# A helical minibinder against an abasic site processing protein

This site on an actinomycete abasic site processing protein poses a mixed chemical problem. Arginines sit beside tryptophans and proline-rich loops with exposed backbone, so a binder has to cover nonpolar surface while accommodating polar groups that would otherwise be in water. All structures here are modeled, and every effect on binding is a prediction rather than a measurement.

Target sequence: MCGRYATTRTNADLSRFFEAVDLAGELSPSWNVAPTDPVPLIRESVTHAARVLGTARWGLVPPWATDPRQGARMINARAETVATLKAFAPSFARRRCLVPADGWFEWVRDGKRRQAFYLTPADGSPLALAGIWSAWGPEPMLTCSVITTAALGPLAAVHDRMPLILPPERWADWLAGGGDPEPLLRPPATPVLAGIEVRPVGPAVGNVRNNGPELLTPPAEVTLF

Starting binder, 63 residues: MSEFEEILAALTPEELQELMEAQGVTEHEVKAMWDKMTPEEKATKGYVGAIVAALLAKHRARQ

The predicted pose of the binder on its target:
Amino acid sequence: MCGRYATTRTNADLSRFFEAVDLAGELSPSWNVAPTDPVPLIRESVTHAARVLGTARWGLVPPWATDPRQGARMINARAETVATLKAFAPSFARRRCLVPADGWFEWVRDGKRRQAFYLTPADGSPLALAGIWSAWGPEPMLTCSVITTAALGPLAAVHDRMPLILPPERWADWLAGGGDPEPLLRPPATPVLAGIEVRPVGPAVGNVRNNGPELLTPPAEVTLF
Amino acid sequence: MSEFEEILAALTPEELQELMEAQGVTEHEVKAMWDKMTPEEKATKGYVGAIVAALLAKHRARQ
């Protein structure tokens, strides 16, 4: 399960990497994105005949919801059920997106303590996480959820779930809408998984109030501070 | 073409109806929008287009 991540790229970097028209307005970098935070996303736009970079609140709220606070529990949608669950199925069918990320965090229990790990492409490239979006309320509020799948390969040693990572060759079909759920939701190939670094980080990321680049560095004891 | 119009176009007819109810857009308001549409607009946008127009009018009134 991905409950925290980093997204620090600028509008220009994201627009270039995803070949998307920038409609997002001002983005603030975050090394500690938490449920209900605003986040960048990439979606297909019929009007622009292009991908567009926009924003959404992390935590999907379907249009029929009576209380938007329920979105805090809907930050992830499991690949196994996303196509059929009432809250997610319309978004999966018609409103898929990419969620850019520098990497994500997982916590592993070690006795009484929890060790935080940062998972990120070793080559420094951005991740594109499979996502879905929806709209709620009178403005409306755009919201999104990250699709998760069973963790594979070396990532299974960290946690039993992982975000569904989409390499560039899958983006067009993912963003197009429709299509057969099974091939759309297939896990990433071994080379994608092998390219992910698993890095221990200090406990500060556990507190959502902490937000700076130091959160991505190994614990101080490694650096003799 | 506004971000709001694109968002509404991505909703299903059932989802649009639920959004209408949440925003207090009445069937009379939707019919008024439908009656203003040209025959060509009706053919290309349908009744869903009238719903979108009514939601846009309600949104603009709140600006």

Each mutant is compared with its parent, the best design up to that point. Substitutions are always in the binder.

## Helix 1 and the target's arginines

Glu6→Lys reverses a charge in helix 1, where the glutamate forms a salt bridge with target Arg43 and hydrogen bonds with target Ser45 and Thr47. The mutant ranks worse. It cannot be placed on the target with confidence, plausibly because lysine brings a positive charge up against the arginine.

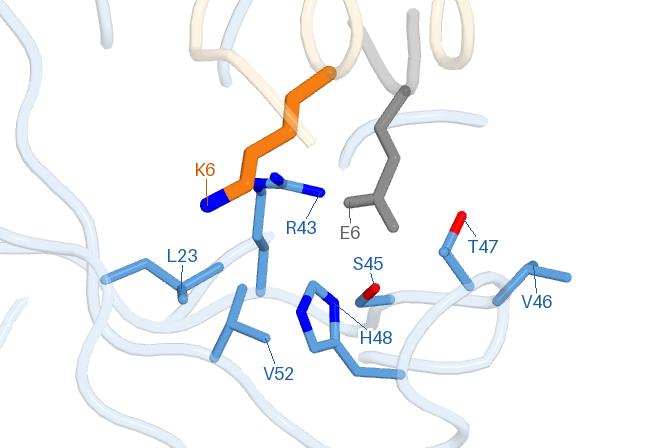
Glu6→Lys, laid onto the parent's pose near target Arg43, Ser45 and Thr47, with the old side chain gray, the new one orange and target residues blue. Dashes in these pictures mark polar contacts in a single prediction; the text goes by what most predictions agree on, which may be fewer bonds.

Ala10 rests against target Arg95 and Trp133, and its backbone hydrogen bonds to that arginine. Ala10→Glu is predicted to impair binding. No reliable pose emerges; despite the positive charge nearby, the space beside the tryptophan may suit a methyl group better than a long, hydrated side chain.

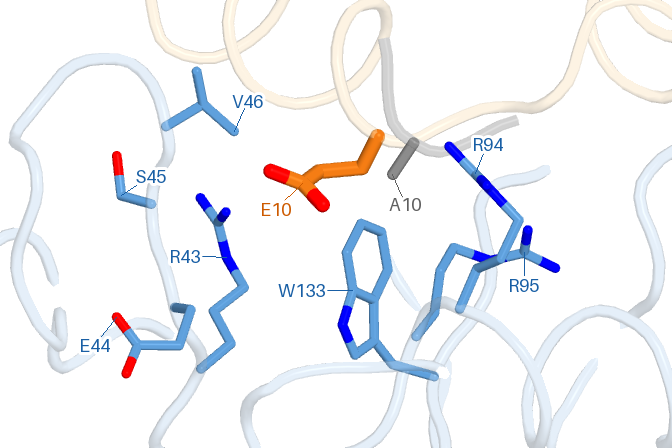
Ala10→Glu with target Arg94, Arg95 and Trp133.

## Helices 2 and 5 against the target's loops

Glu18→Gly removes a helix 2 side chain that lies against target Trp64. This is expected to enhance affinity greatly, and the mutant becomes the parent. Glycine only grazes target Pro63 and Trp64. Elsewhere, binder His59 gains contact with target Pro138, while binder Glu6 loses its salt bridge and binder Leu11 its backbone hydrogen bond to target Arg94. Since glycine usually costs helix stability, the likely benefit is relief from holding a bulky, charged group against the indole ring.

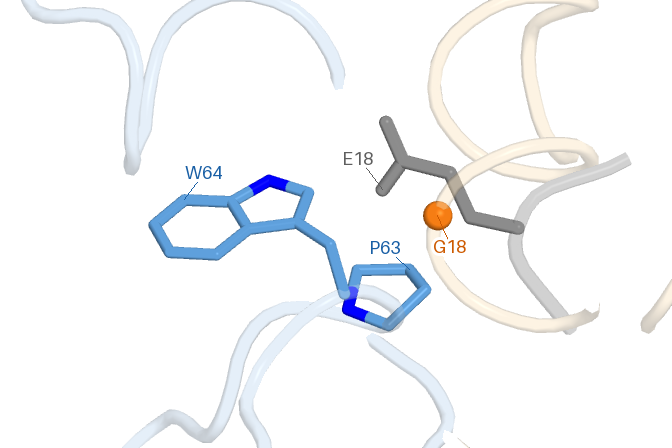
Glu18→Gly beside target Pro63 and Trp64.

In helix 5, Val52→Leu lengthens a residue that has no consistent contact with the target. The mutant ranks far better, so Leu52 is carried forward with Gly18. The leucine just reaches target Pro138, Glu139 and Pro140. Binder Leu19 now meets target Trp136 and Gly137, and the Glu6 salt bridge returns, although binder His59 loses some of its hold on the loop. So light a touch hardly explains the gain; leucine may also help seat the binder's helices.

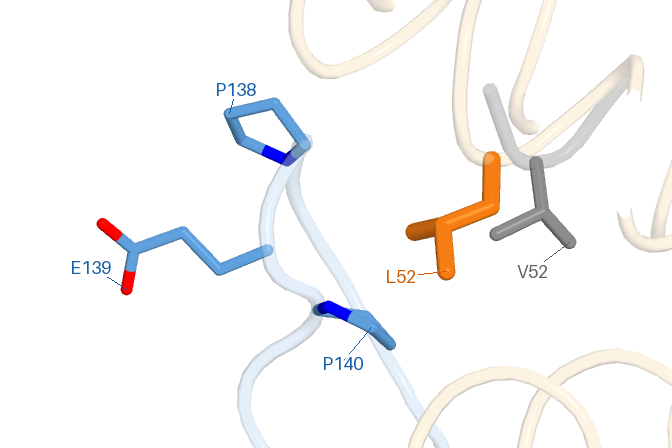
Val52→Leu near target Pro138, Glu139 and Pro140, with the old binder laid onto the new pose.

## Helix 1, the connecting loop and the start of helix 2

Glu6→Asp shortens the side chain that pairs with target Arg43 and hydrogen bonds along target Ser45, Val46 and Thr47. The substitution is computed to be unfavorable. Aspartate keeps those bonds, but the binder shifts, gaining some helix 1 contacts while losing others, including the salt bridge from its Glu3 to target Arg43. The shorter acid probably reaches its partners by pulling the binder out of position.

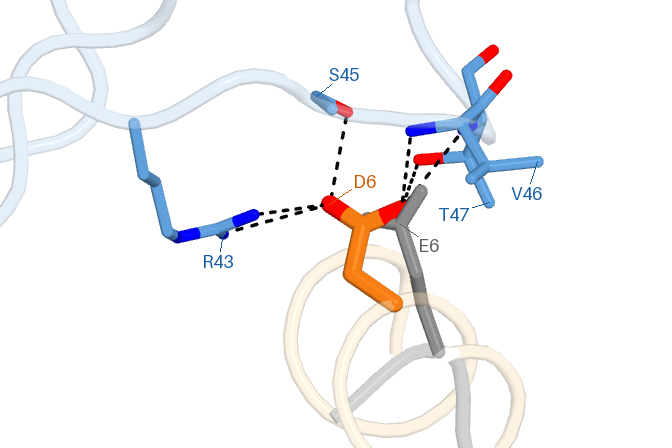
Glu6→Asp with target Arg43, Ser45, Val46 and Thr47.

Glu15, in helix 2, lies against target Pro63 and Pro90 and forms a salt bridge with target Arg95. Glu15→Leu is predicted to be very harmful. The complex has no dependable pose, which suggests that a nonpolar group beside the prolines cannot make up for the lost charge pair.

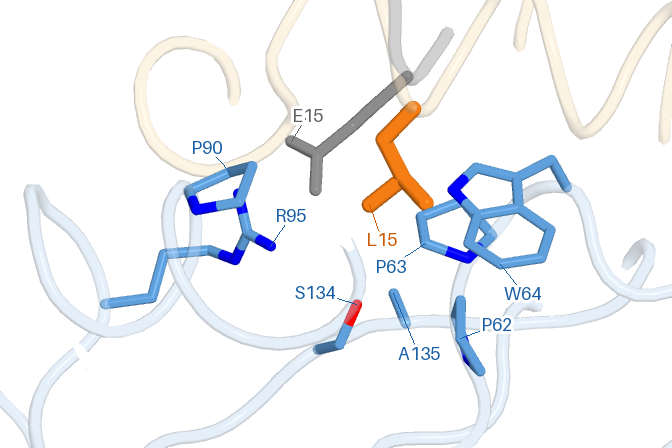
Glu15→Leu, laid onto the parent's pose, with target Pro63, Pro90 and Arg95.

Leu11→Thr alters the loop between helices 1 and 2, where leucine contacts target Pro63 and Arg95. A large reduction in affinity is expected. Threonine merely brushes target Arg94 and Arg95, the binder moves, and its Leu19 comes away from target Trp136 and Gly137. Leucine's shape seems to set the fit well beyond its own neighbors.

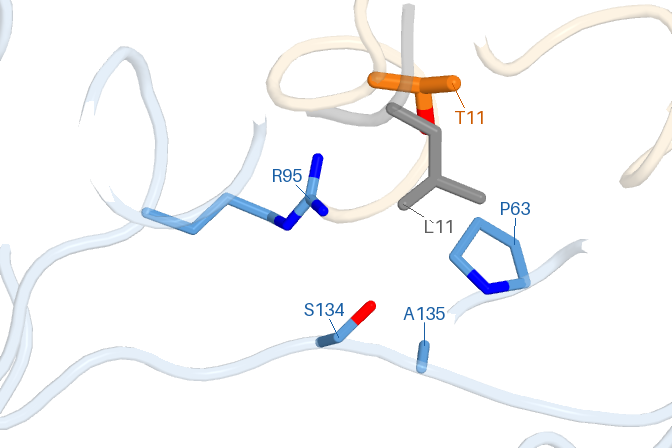
Leu11→Thr near target Pro63, Arg95 and Ala135.

Leu11→Tyr puts an aromatic ring into the same spot against target Pro63 and Arg95. This mutant ranks far worse, and its placement is uncertain. Taken with threonine, it implies a snug space that a small polar residue underfills and a rigid ring overfills.

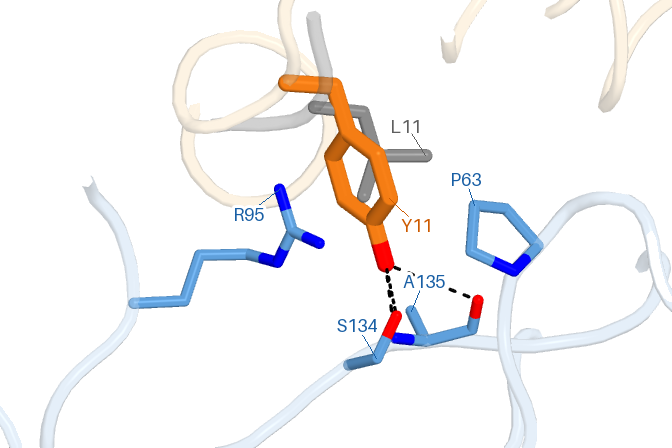
Leu11→Tyr near target Pro63, Arg95 and Ala135.

Glu6→Gly deletes the side chain that bonds to target Arg43, Ser45 and Thr47. The substitution is predicted to be harmless but no real help, and the parent stays. Glycine makes only glancing contact with target Thr47, while binder Met1 settles against that residue and binder Glu3 picks up target Leu23 and Ser45. These neighbors may compensate. Apparently, having no side chain here costs less than having one of the opposite charge or a shorter reach.

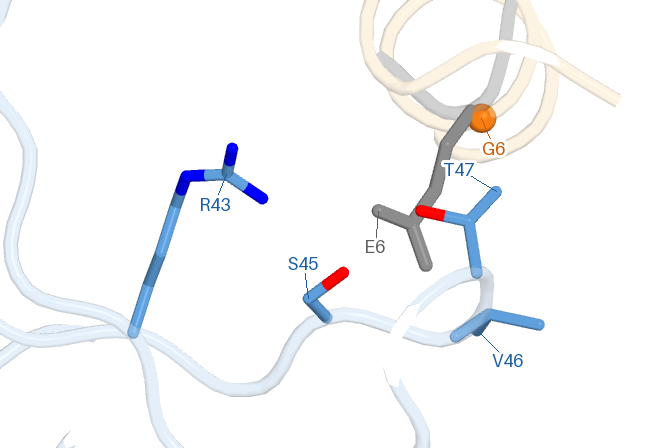
Glu6→Gly with target Arg43, Ser45, Val46 and Thr47.

Phe4→Lys replaces a helix 1 ring that leans on target Glu139 and Pro140. It is predicted to improve binding, and Lys4 joins the parent. Lysine retains both contacts and adds a hydrogen bond to the backbone of target Glu139. Its methylenes probably do the ring's job, and its charge may suit the nearby acid, though no salt bridge is seen.

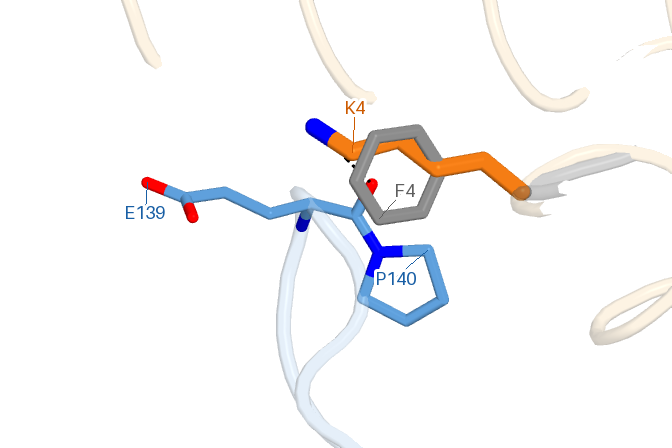
Phe4→Lys against target Glu139 and Pro140.

Glu15→Trp offers target Pro63 and Pro90 a broad aromatic face in place of the acid that pairs with target Arg95. The result is computed to be strongly unfavorable. With no trustworthy pose to inspect, the likeliest cause is again the missing salt bridge, perhaps compounded by crowding.

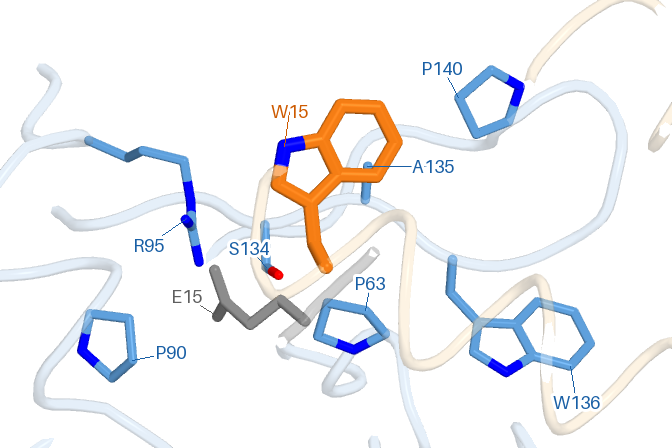
Glu15→Trp, laid onto the parent's pose, with target Pro63, Pro90 and Arg95.

## The surface around target Pro63 and Pro138

Leu52→Val shortens the residue that lightly touches target Pro138, Glu139 and Pro140, now with Lys4 present in the binder. Affinity is expected to fall. Valine again makes no lasting contact, and a new backbone hydrogen bond from binder Met1 to target Thr47 does not offset the change. The comparison favors leucine in both backgrounds, possibly for its reach.

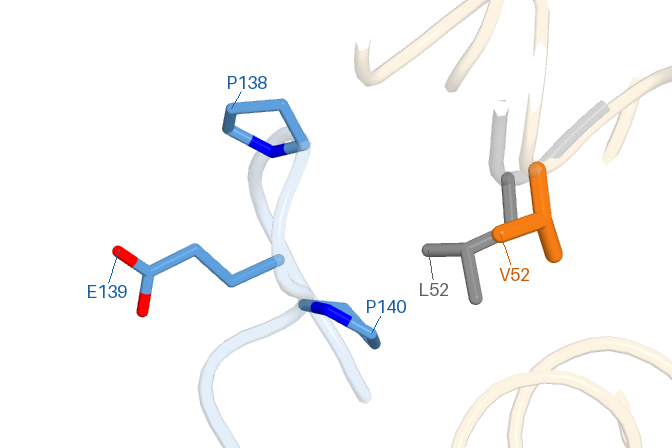
Leu52→Val near target Pro138, Glu139 and Pro140.

Glu15→Pro exchanges the acid lying among target Pro63, Pro90 and Arg95 for a compact ring. The mutant ranks far worse and yields no convincing pose. Proline may distort helix 2, but what it shares with leucine and tryptophan is an inability to pair with the arginine's charge.

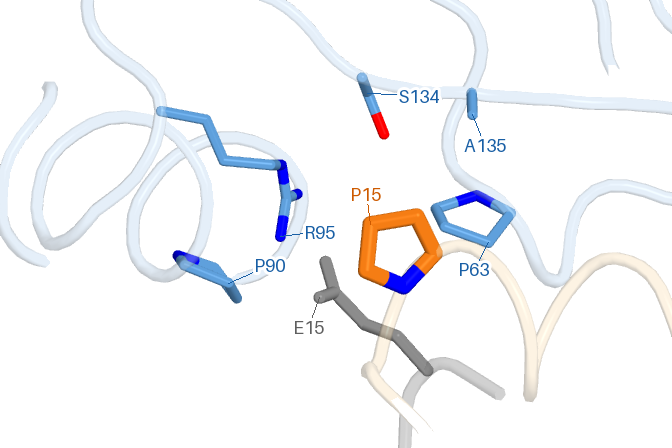
Glu15→Pro, laid onto the parent's pose, with target Pro63, Pro90 and Arg95.

Leu55→Ala trims a helix 5 side chain that sits on target Pro138. This is predicted to be harmful. Alanine still touches the proline, but binder Leu19 loses target Trp136 and Gly137, so the larger residue may brace the neighboring part of the interface.

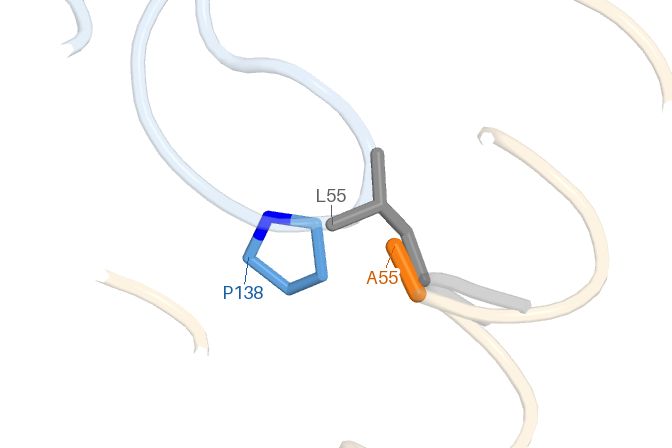
Leu55→Ala beside target Pro138.

Binder Leu19 itself, in helix 2, spans target Pro63, Trp136 and Gly137. Leu19→Arg is predicted to impair binding severely. Arginine hydrogen bonds to the backbone of target Ala135 and Gly137 but gives up the tryptophan contact. Binder Glu6 also loses its salt bridge, and binder Gln23 its packing against target Gly137. The new bonds probably cannot repay the cost of taking a charge out of water.

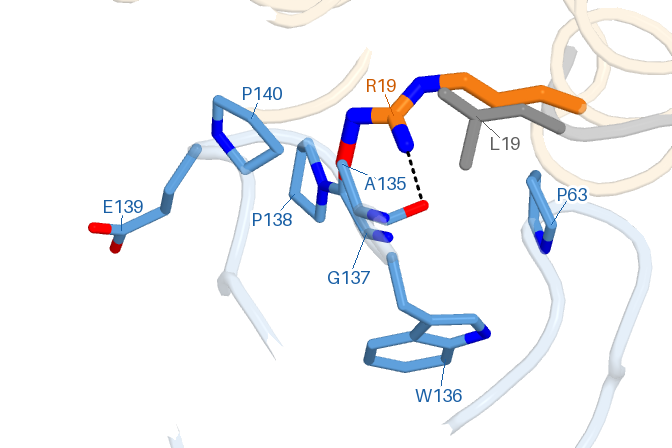
Leu19→Arg with target Pro63, Ala135, Trp136 and Gly137.

Leu19→Glu brings the opposite charge to target Pro63, Trp136 and Gly137. It is computed to be highly unfavorable. Glutamate bonds to the backbone of target Gly137, yet the tryptophan contact goes, and binder Leu11, Gln23 and Leu55 each lose packing. That both charges fare badly points to a need for a nonpolar side chain.

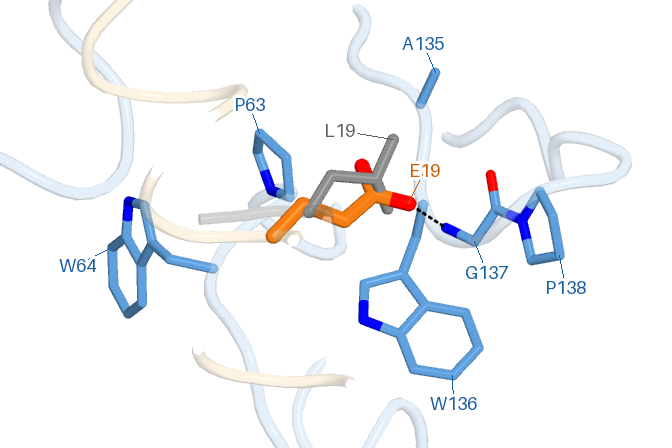
Leu19→Glu with target Pro63, Trp136 and Gly137.

Ala22→Thr enlarges a helix 2 residue resting on target Trp64. Predicted binding is essentially unchanged, and the parent keeps alanine. Threonine holds the same contact, and binder Gln23 gains one with target Pro138. There appears to be room here for a slightly larger group, with little to gain from it.

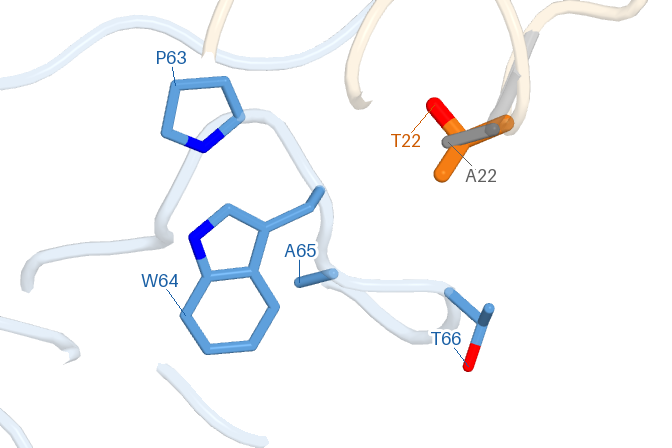
Ala22→Thr beside target Pro63, Trp64 and Ala65.

## The whole interface

The best design carries Phe4→Lys, Glu18→Gly and Val52→Leu. It ranks far better than the start, and its interface is modeled with confidence.

Final sequence: MSEKEEILAALTPEELQGLMEAQGVTEHEVKAMWDKMTPEEKATKGYVGAILAALLAKHRARQ

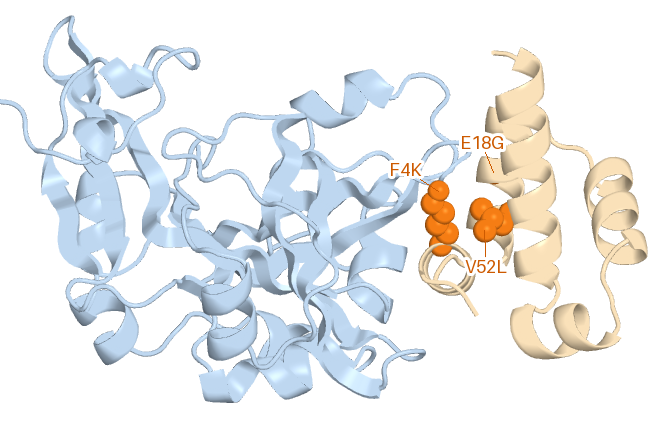
The final complex, with the target pale blue, the binder pale orange and the side chains that differ from the start as orange spheres.

The predictions favor a well-fitted nonpolar center with an acid beside it. Binder Leu11 and Leu19 cover target Pro63 and its surroundings, while binder Glu15 pairs with target Arg95. Every replacement tried at these positions carries a large predicted cost. In helix 5, leucine is preferred to the shorter residues tried at 52 and 55, facing the target's Pro138 loop.

Around that center, the models favor small residues near the target's tryptophans: alanine at binder position 10, glycine at 18, and alanine or threonine at 22. Lysine at binder position 4 suits target Glu139 and Pro140, and position 6 accepts glutamate or glycine near target Arg43. They argue against lysine or aspartate at 6, glutamate at 10 or 18, a smaller polar or larger aromatic residue at 11, loss of the acid at 15, and either charge at 19, even when it adds hydrogen bonds.